# Nanobody substitutions against a Polymorphobacter monooxygenase

The target was the antibiotic biosynthesis monooxygenase from Polymorphobacter.

Target sequence: MIIIIARAEVDPEALEIVEAAMAKMMRATWEEPGCISYSMAVEDRERGIISVVERWEDEAAIKRHFAMPHMAIFNAAVAGHGRSMDAKMYDAANERALPA

Starting nanobody, numbered sequentially along the chain: QVQLVESGGGLVQPRGSLRLSCAASGFVFGFSDVSWYRQAPGKEREMVSTIDLIGDETNYSDSVKGRFTISRDNAKNTVYLHMNSLKPEDTAVYYCNAVLMFISPWGQGTQVTVSS

Here is the predicted structure of the unmutated complex.
């Protein structure tokens, strides 16, 4: 399993546009083979901070995701509104329940 | 943090060759479409070549087609522009650009000068 954790900063004035694009992106991505979970949410509206957490079956699923038409639509919709991004990918195994 | 760093520019004679490199940190090129652009003094930045994320599809501007080749080495997280048969009109600052979610980072550029 692959986990992606990302954080992006966008222009706060563009958040309405960015949120609409994020919602469409998430709905399309949830239907992709190999997508376990995919979440983008506004963490801080005043600063324009977006939190992203993704879980994928393998790296091949991620490569297909970046080639999907909804990725291109998302990139076009948010073009010019992004300020910065940090993203890290982790190999994850041995999923366990939280202690009671 | 996502960063791109170009290198490999310099002064070269007409009909000479250079190889430019664009090294990425903070992300893996295997997930991005990557383009080379160039900007001569007083002119707009123009697309030179692109390489597609999937299938390694490449495109070239008419002015460089047949002379330049874009390639990538995912193991080194680097994209290359192989420039052959260089002409004085190829003199410019060359930039690489990647398209990611939310941002489209640029490098600081590398100067290519073809003597006349």
């Amino acid at each position: 399993m692959i986990i992606i954790i990302a954080r992006a900063e966008v222009d706060p004035e563009a958040l309405e546009i960015v949120e609409a694009a994020m919602a469409k992106m998430m709905r399309a991505t949830w239907e992709e083979p190999g997508c376990i979970s995919y979440s983008m949410a506004v963490e801080d509206r005043e600063r324009g901070i977006i939190s992203v957490v993704e879980r994928w079956e393998d790296e091949a699923a991620i490569k297909r995701h970046f080639a999907m038409p909804h990725m291109a639509i998302f990139n076009a919709a948010v073009a010019g509104h992004g300020r910065s991004m940090d993203a890290k990918m982790y190999d994850a195994a041995n999923e366990r329940a939280l202690p009671a | 943090q996502v960063q791109l760093v170009e290198s490999g520019g310099g002064l070269v004679q007409p009909r000479g060759s250079l190889r430019l490199s664009c090294a990425a940190s903070g992300f893996v090129f295997g997930f991005s479409d990557v383009s080379w652009y160039r900007q001569a003094p007083g002119k707009e930045r123009e697309m030179v070549s692109t390489i597609d994320l999937i299938g390694d599809e490449t495109n070239y501007s008419d002015s460089v087609k047949g002379r330049f080749t874009i390639s990538r080495d995912n193991a080194k997280n680097t994209v290359y522009l192989h420039m052959n048969s260089l002409k004085p009109e190829d003199t410019a600052v060359y930039y690489c650009n990647a398209v990611l979610m939310f941002i489209s980072p640029w490098g600081q550029g590398t100067q290519v000068t073809v003597s006349s």

All structures were computer models of the complex, and all binding outcomes were predicted from them rather than measured.

## F31L, L53I and I103K

The F31L/L53I/I103K mutant was predicted to be highly detrimental to binding. In the starting design, Phe31 of CDR1 lay against target Ile62, Lys63, Phe66 and Met89, Leu53 of CDR2 against target Phe66, and Ile103 of CDR3 against target Gly82, Ser84 and Met85. The mutant could not be placed reliably, so its contacts were unknown. Losing an aromatic ring and putting a charge beside a methionine were both plausible costs. The starting design remained the baseline.

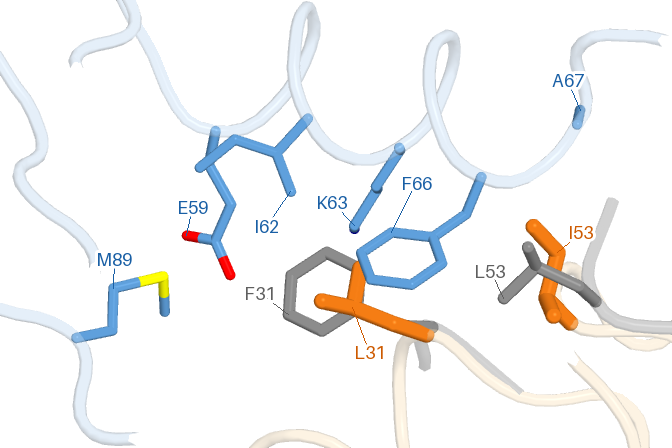
F31L and L53I laid onto the earlier pose near target Lys63 and Phe66, with old side chains gray, new ones orange and target residues blue. In every panel, a dashed line is a polar contact in that particular model; a bond that most other predictions lack is treated as absent in the text.

## F31W and M101P

Predicted binding improved under F31W and M101P. Trp31 kept the contacts of the phenylalanine and added target Glu59. In CDR3, Met101 had reached target Met40, Met71, Phe74 and Met85, whereas the compact Pro101 sat against Phe66 and Met71, and binder Leu100 now met target Met85. Proline restricts the backbone and may have held the loop in a suitable shape, although its effect could not be separated from that of the tryptophan. This mutant became the baseline.

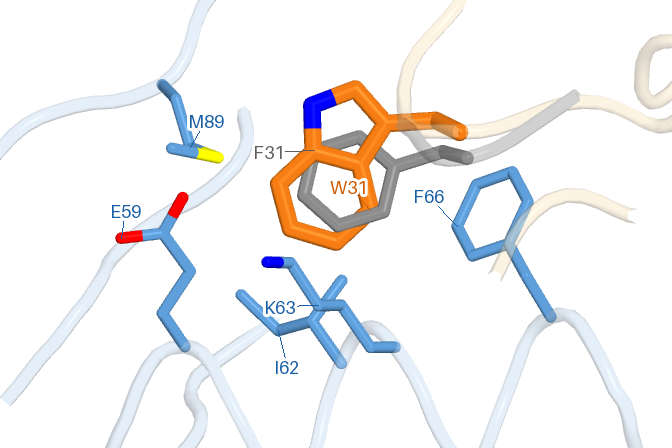
F31W beside target Glu59, Ile62, Lys63, Phe66 and Met89.

## W31F, D52N and I54Y

For W31F, D52N and I54Y together, computed binding was higher. The restored Phe31 touched the same target residues as tryptophan had, and neither Asp52 nor Asn52 of the binder had a lasting contact. Ile54 had no stable partner in the baseline, but Tyr54 rested on Lys63 and Ala67 of a target helix, and binder Leu53 also gained Lys63. A ring lying along the hydrocarbon part of that lysine could account for the gain. All three substitutions were carried forward.

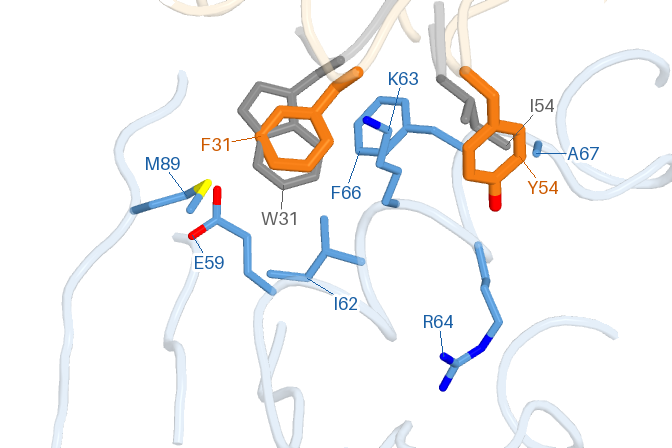
W31F and I54Y near target Lys63, Phe66 and Ala67.

## Y54E and P101Y

Set against the baseline, the Y54E/P101Y mutant was a weaker predicted binder. The binder's new glutamate only grazed target Lys63 and lost Ala67. Tyr101 kept target Phe66 and Met71, added Met85, and hydrogen-bonded to the target's Glu54 and His65, while binder Phe102 gained target Val18. These additions apparently did not make up for losing the ring at 54, the rigidity at 101, or both.

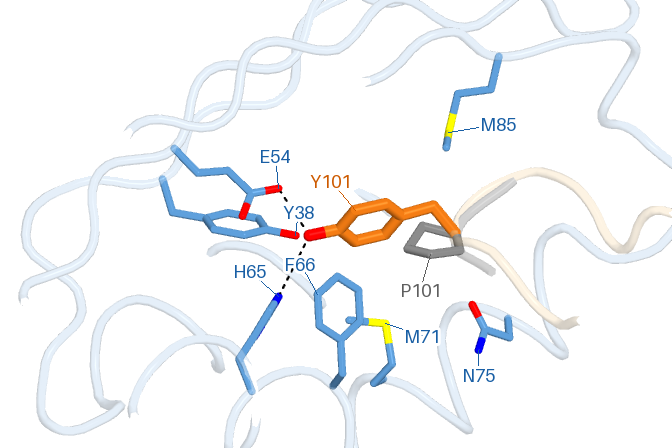
P101Y among target Glu54, His65, Phe66, Met71 and Met85.

## S32T, Y54D and P101G

The computed verdict on S32T, Y54D and P101G was strongly unfavorable. Binder position 32 had no persistent contact before or after. Asp54 exchanged the tyrosine's packing for a salt bridge to target Lys63, and binder Leu53 lost target Phe66 and Ala67. Gly101 left the proline's site and only brushed target Phe74, Asn75 and Val78. An ion pair was probably poor compensation for less nonpolar packing and a more flexible CDR3.

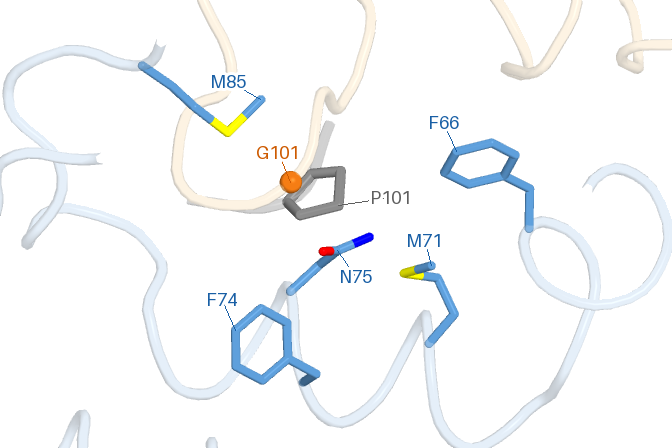
P101G with target Phe66, Met71, Phe74 and Asn75.

## V99E and I103L

Modelled binding was impaired under V99E and I103L. Val99 had rested against target Asn75, which Glu99 hardly reached. Leu103 retained target Ser84 and Met85 but lost Gly82. Both substitutions removed a beta-branched side chain, which may have helped shape CDR3, and the glutamate brought a charge with no evident partner.

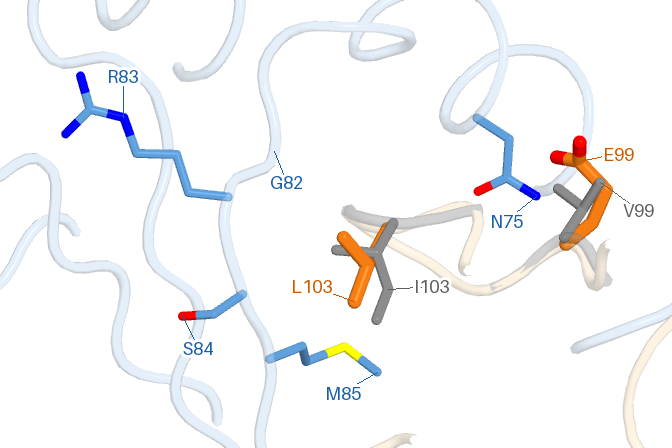
V99E and I103L near target Asn75, Gly82, Ser84 and Met85.

## L100T, P101Y and I103N

For L100T, P101Y and I103N, expected binding was far lower. In the baseline, Leu100 and Ile103 both touched target Met85, and Pro101 lay on target Phe66 and Met71. No dependable arrangement emerged for the mutant. Making two hydrophobic residues polar while enlarging the proline may have spoiled the fit of CDR3 to this nonpolar surface.

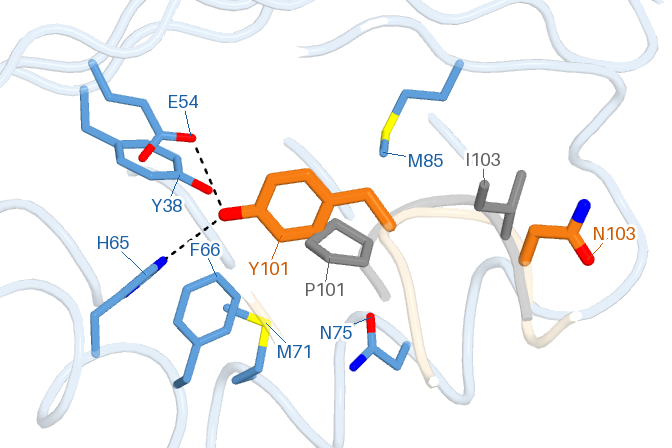
P101Y and I103N with target Phe66, Met71 and Met85.

## V28D and F29L

The V28D/F29L mutant was a stronger predicted binder than the baseline. Neither CDR1 position had made a steady target contact, and Leu29 still made none. Asp28 came close to target Glu59, a pairing of like charges that is normally unfavorable, while the backbone of binder Gly30 gained a hydrogen bond to target Lys63. The side-chain contacts did not explain the gain, which may have come from a shift in the loop that allowed this bond. Both substitutions entered the baseline.

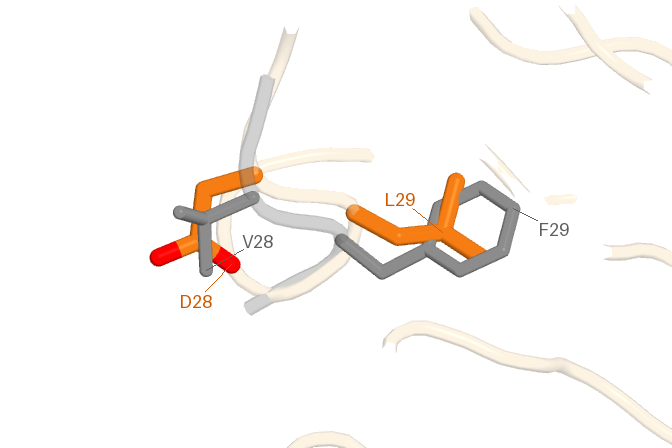
V28D and F29L, with no target residue near enough to be drawn.

## F31W and Y54F

F31W with Y54F was predicted to be detrimental. Trp31 and Phe54 met the same target residues as their predecessors, and binder Asp28 was no longer near target Glu59, so the contacts offered no clear reason. The tyrosine hydroxyl may have mattered, or tryptophan may have fitted less well. The latter would suggest that the earlier F31W/M101P gain owed more to the proline.

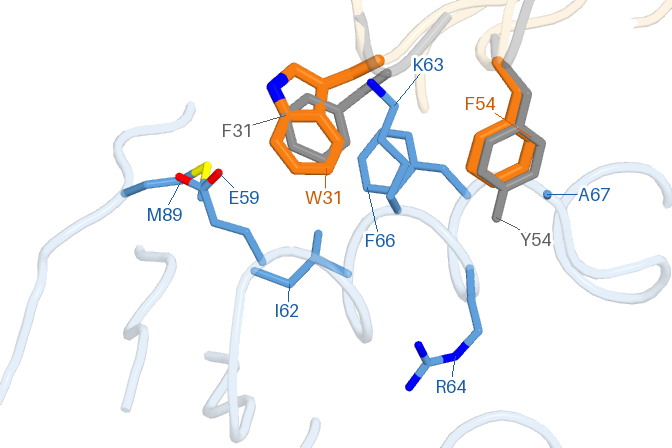
F31W and Y54F beside target Ile62, Lys63, Phe66 and Ala67.

## L29F, Y54I and P101M

Computed binding was severely impaired under L29F, Y54I and P101M, all reversions to starting residues. Phe29 had no stable contact, Ile54 lost target Lys63 and Ala67, and the hydrogen bond from binder Gly30 disappeared. Met101 still touched target Phe66 and Met71, and binder Phe102 gained target Met22. The visible losses thus lay along the target helix, although a looser CDR3 could also have contributed.

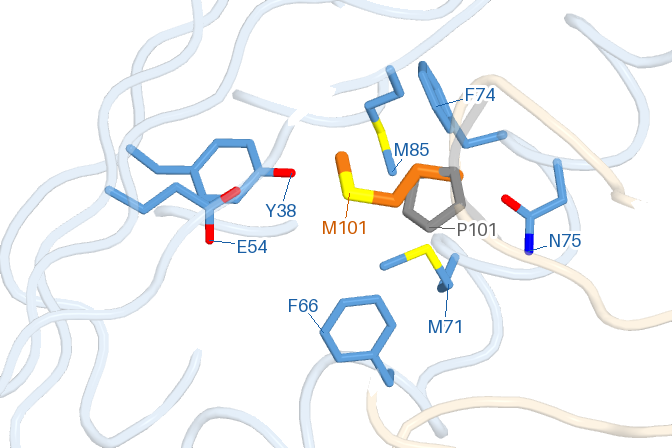
P101M among target Phe66, Met71, Phe74 and Met85.

## L53I and P101V

For L53I with P101V, predicted binding was much lower. Ile53 kept target Lys63, Phe66 and Ala67, and Val101 kept target Phe66 and Met71 while adding Phe74. The contacts did not account for so large a drop. Both positions stayed hydrophobic, which suggested that side-chain shape or backbone geometry mattered at one or both.

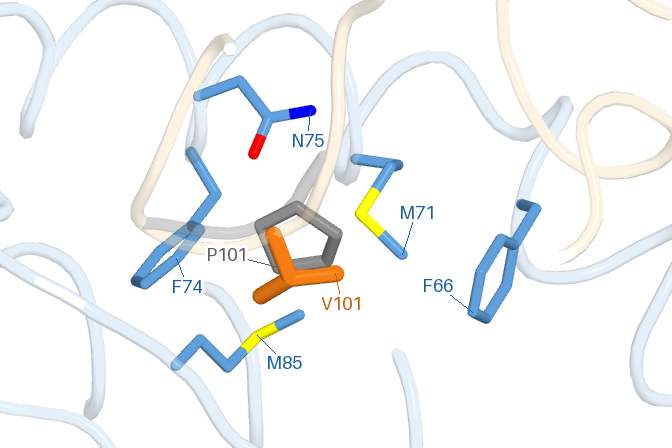
P101V next to target Phe66, Met71 and Phe74.

## F31L, Y54D and F102Y

Compared with the baseline, the F31L/Y54D/F102Y mutant was modelled as a far weaker binder. Phe102 had occupied a hydrophobic pocket formed by target Ala8, Val10, Met40, Ile50, Phe74 and Met85, where burying a hydroxyl would probably be costly. The binder's rings at 31 and 54 were lost too, however, and the mutant's placement was too uncertain to show which change mattered.

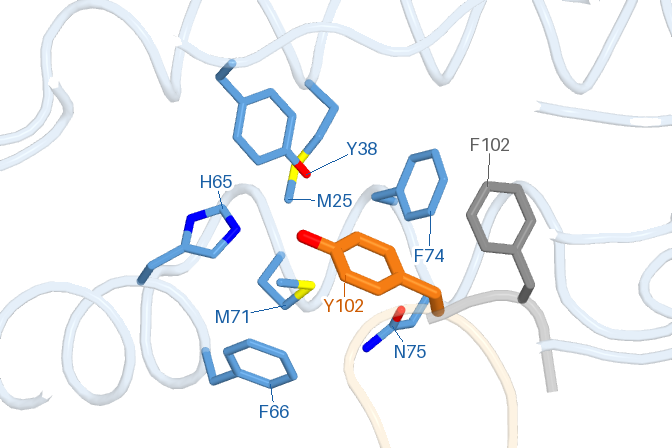
F102Y laid onto the earlier pose, with target Tyr38, Phe66, Met71 and Phe74.

## D28T, Y54I and P101M

The prediction for D28T, Y54I and P101M was strongly unfavorable. Thr28 removed the like charge near target Glu59, but binder Gly30 lost its hydrogen bond and Ile54 made no lasting contact. Met101 added target Met85 to the proline's partners, and binder Phe102 reached target Met22. As in the earlier mutant with Y54I and P101M, extra CDR3 contact did not rescue the design.

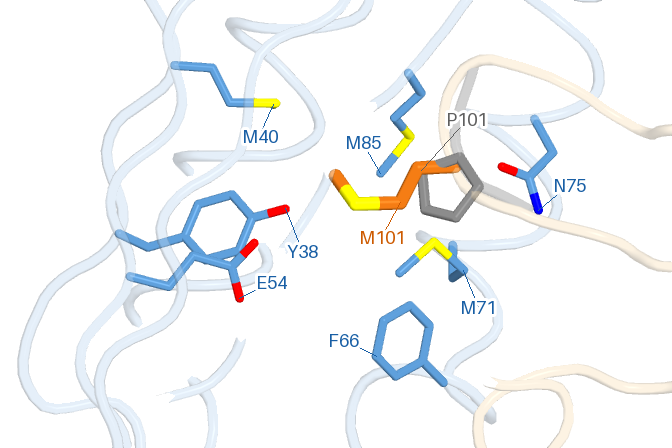
P101M near target Met40, Phe66, Met71 and Met85.

## D28T, Y54D and P101G

Expected binding was greatly impaired under D28T, Y54D and P101G. Thr28 had no steady partner, Asp54 only skimmed target Lys63, and binder Gly30 again lost its bond. Gly101 traded target Phe66 and Met71 for glancing contacts with Phe74, Asn75, Val78 and Met85. Binder Phe102 gained target Val18 and Met22, which seemingly could not offset the thinner packing elsewhere.

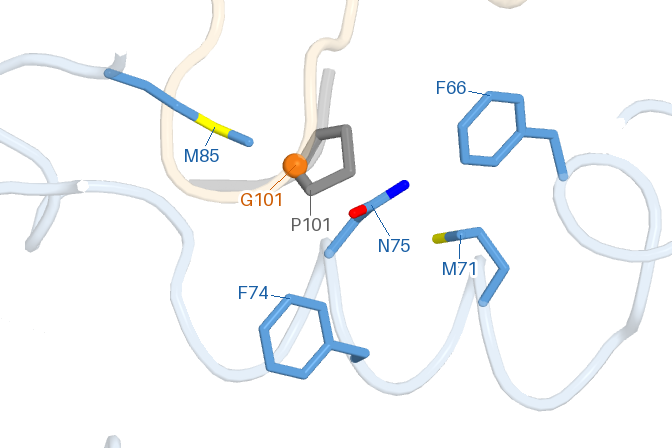
P101G beside target Phe66, Met71, Phe74, Asn75 and Met85.

## Y54L, P101M and I103V

For Y54L, P101M and I103V, modelled binding was far lower. Leu54 did not keep the tyrosine's hold on target Lys63 and Ala67. Met101 added target Phe74 and Met85, Val103 added target Gly82, and binder Phe102 formed a backbone hydrogen bond with that glycine. Binder Asp28 also left target Glu59. These apparent gains accompanied a large loss, consistent with a preference for a ring at 54, proline at 101, or both.

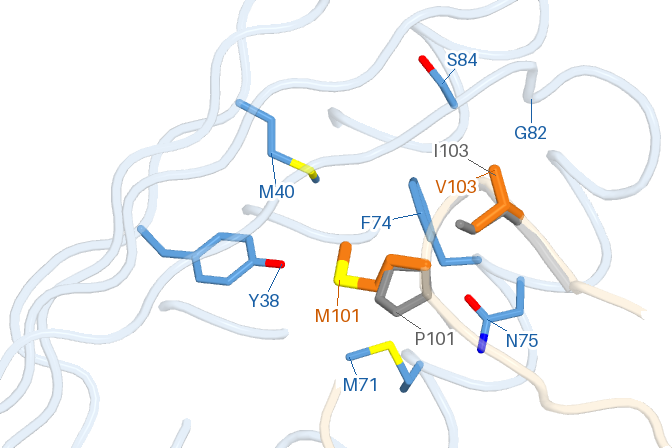
P101M and I103V with target Met71, Phe74, Gly82 and Ser84.

## F31V and L53N

The F31V/L53N mutant was a much weaker predicted binder than the baseline. Val31 retained only target Phe66, losing Glu59, Ile62, Lys63 and Met89. Asn53 replaced the leucine's packing with a hydrogen bond to the backbone of target Phe66. Binder Gly30 lost its bond, and binder Asp28 parted from target Glu59. With Tyr54 and Pro101 unchanged, the result suggested that nonpolar coverage of the helix mattered in its own right.

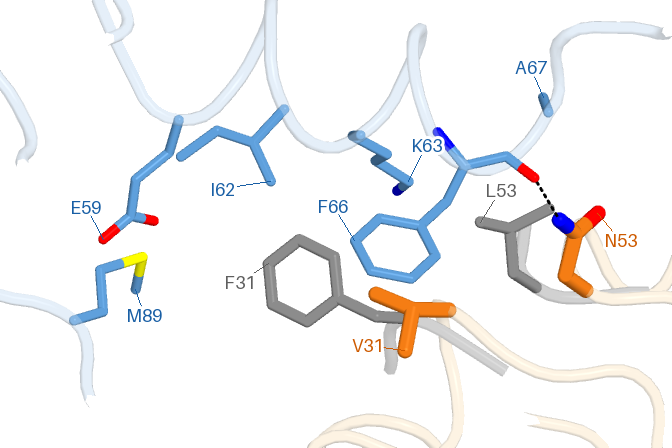
F31V and L53N near target Ile62, Lys63, Phe66 and Ala67.

## F31H and Y54D

F31H with Y54D was computed to be detrimental. His31 touched only target Phe66, and Asp54 had no stable partner. Binder Leu53 lost target Lys63, while binder Phe102 gained target Met22. Histidine's smaller, more polar ring appeared unable to span the patch that phenylalanine had covered, although the missing tyrosine could equally have caused the drop.

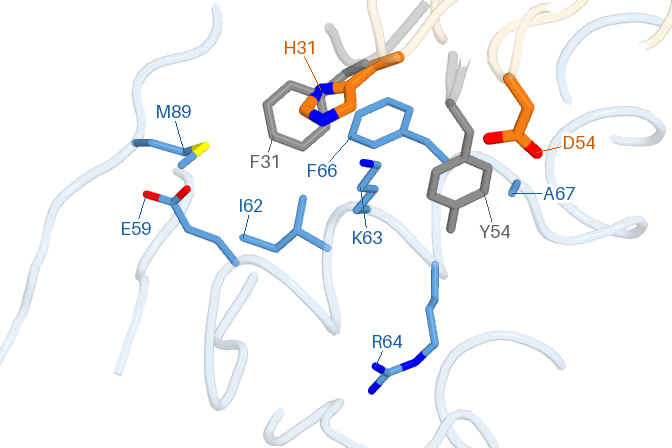
F31H and Y54D beside target Lys63, Phe66, Ala67 and Met89.

## F31Y, L53D and Y54D

Predicted binding was heavily impaired under F31Y, L53D and Y54D. Tyr31 kept the phenylalanine's partners except target Glu59, from which binder Asp28 also moved away. Asp53 and Asp54 each formed a salt bridge with target Lys63 in place of packing along the helix. That lysine seemed to serve better as a surface to lie against than as a charge to pair with.

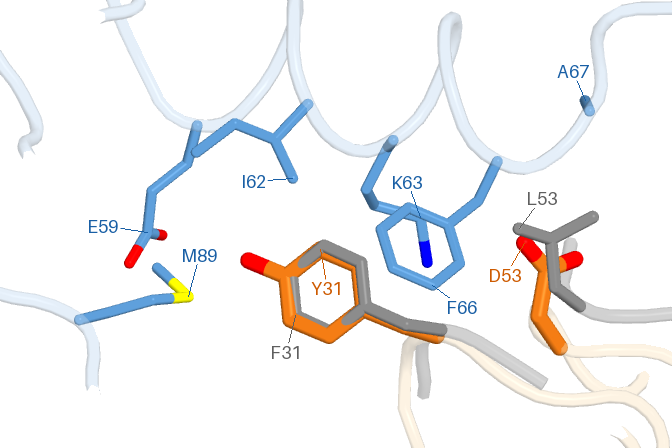
F31Y and L53D with target Ile62, Lys63, Phe66 and Met89.

## F31M, V99I and L100D

For F31M, V99I and L100D, computed binding was far lower. Phe31 had covered the patch around target Phe66, Val99 had touched target Asn75, and Leu100 had touched target Met85. The mutant had no trustworthy bound position, so any cause was conjecture. Candidates included a flexible chain replacing the ring at 31 and a carboxylate facing the target methionine.

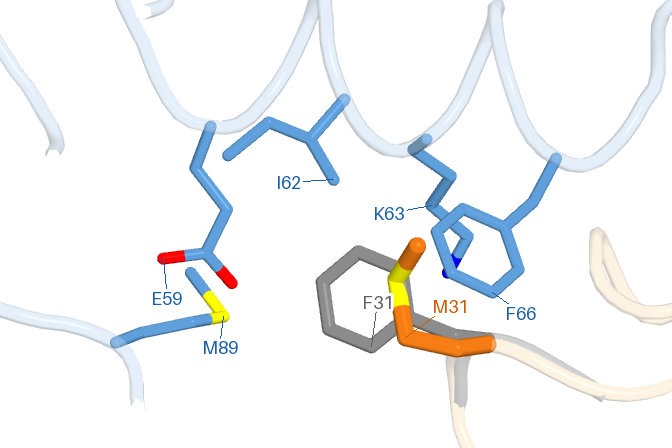
F31M laid onto the earlier pose near target Ile62, Lys63, Phe66 and Met89.

## The resulting design and what the target favored

The best design carried V28D, F29L, D52N, I54Y and M101P. It was predicted to bind far better than the starting nanobody, with moderate confidence in its modelled interface.

Final sequence: QVQLVESGGGLVQPRGSLRLSCAASGFDLGFSDVSWYRQAPGKEREMVSTINLYGDETNYSDSVKGRFTISRDNAKNTVYLHMNSLKPEDTAVYYCNAVLPFISPWGQGTQVTVSS

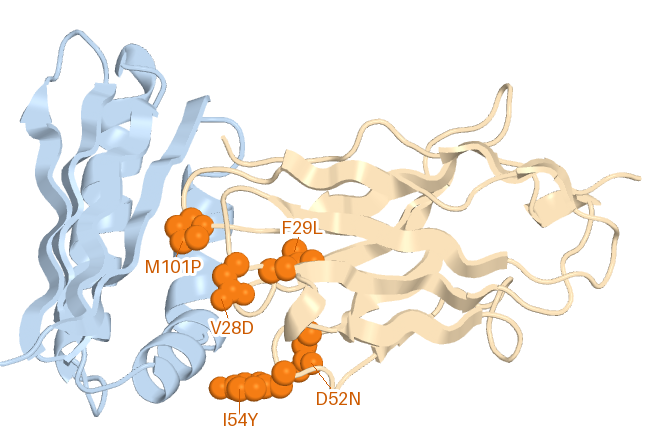
The whole final complex, with the target pale blue, the binder pale orange and side chains that differ from the start as orange spheres.

The predictions favored a binder that covered two largely nonpolar areas. On the target helix bearing Lys63, Phe66 and Ala67, they favored phenylalanine at binder position 31, leucine at 53 and tyrosine at 54, with a backbone hydrogen bond from Gly30 that appeared alongside Asp28 and Leu29. In CDR3, they favored a rigid Pro101 against target Phe66 and Met71, Phe102 in the hydrophobic pocket, Val99 on target Asn75, and aliphatic Leu100 and Ile103 around target Met85.

They disfavored smaller or more polar residues at binder position 31, acidic replacements at 53 and 54 even when these formed salt bridges, and polar or charged residues in the hydrophobic stretch of CDR3. Every mutant that replaced Tyr54 or Pro101 fared worse, even when it added contacts. No substitution was tested alone, so the preference at each position remained an inference from combinations.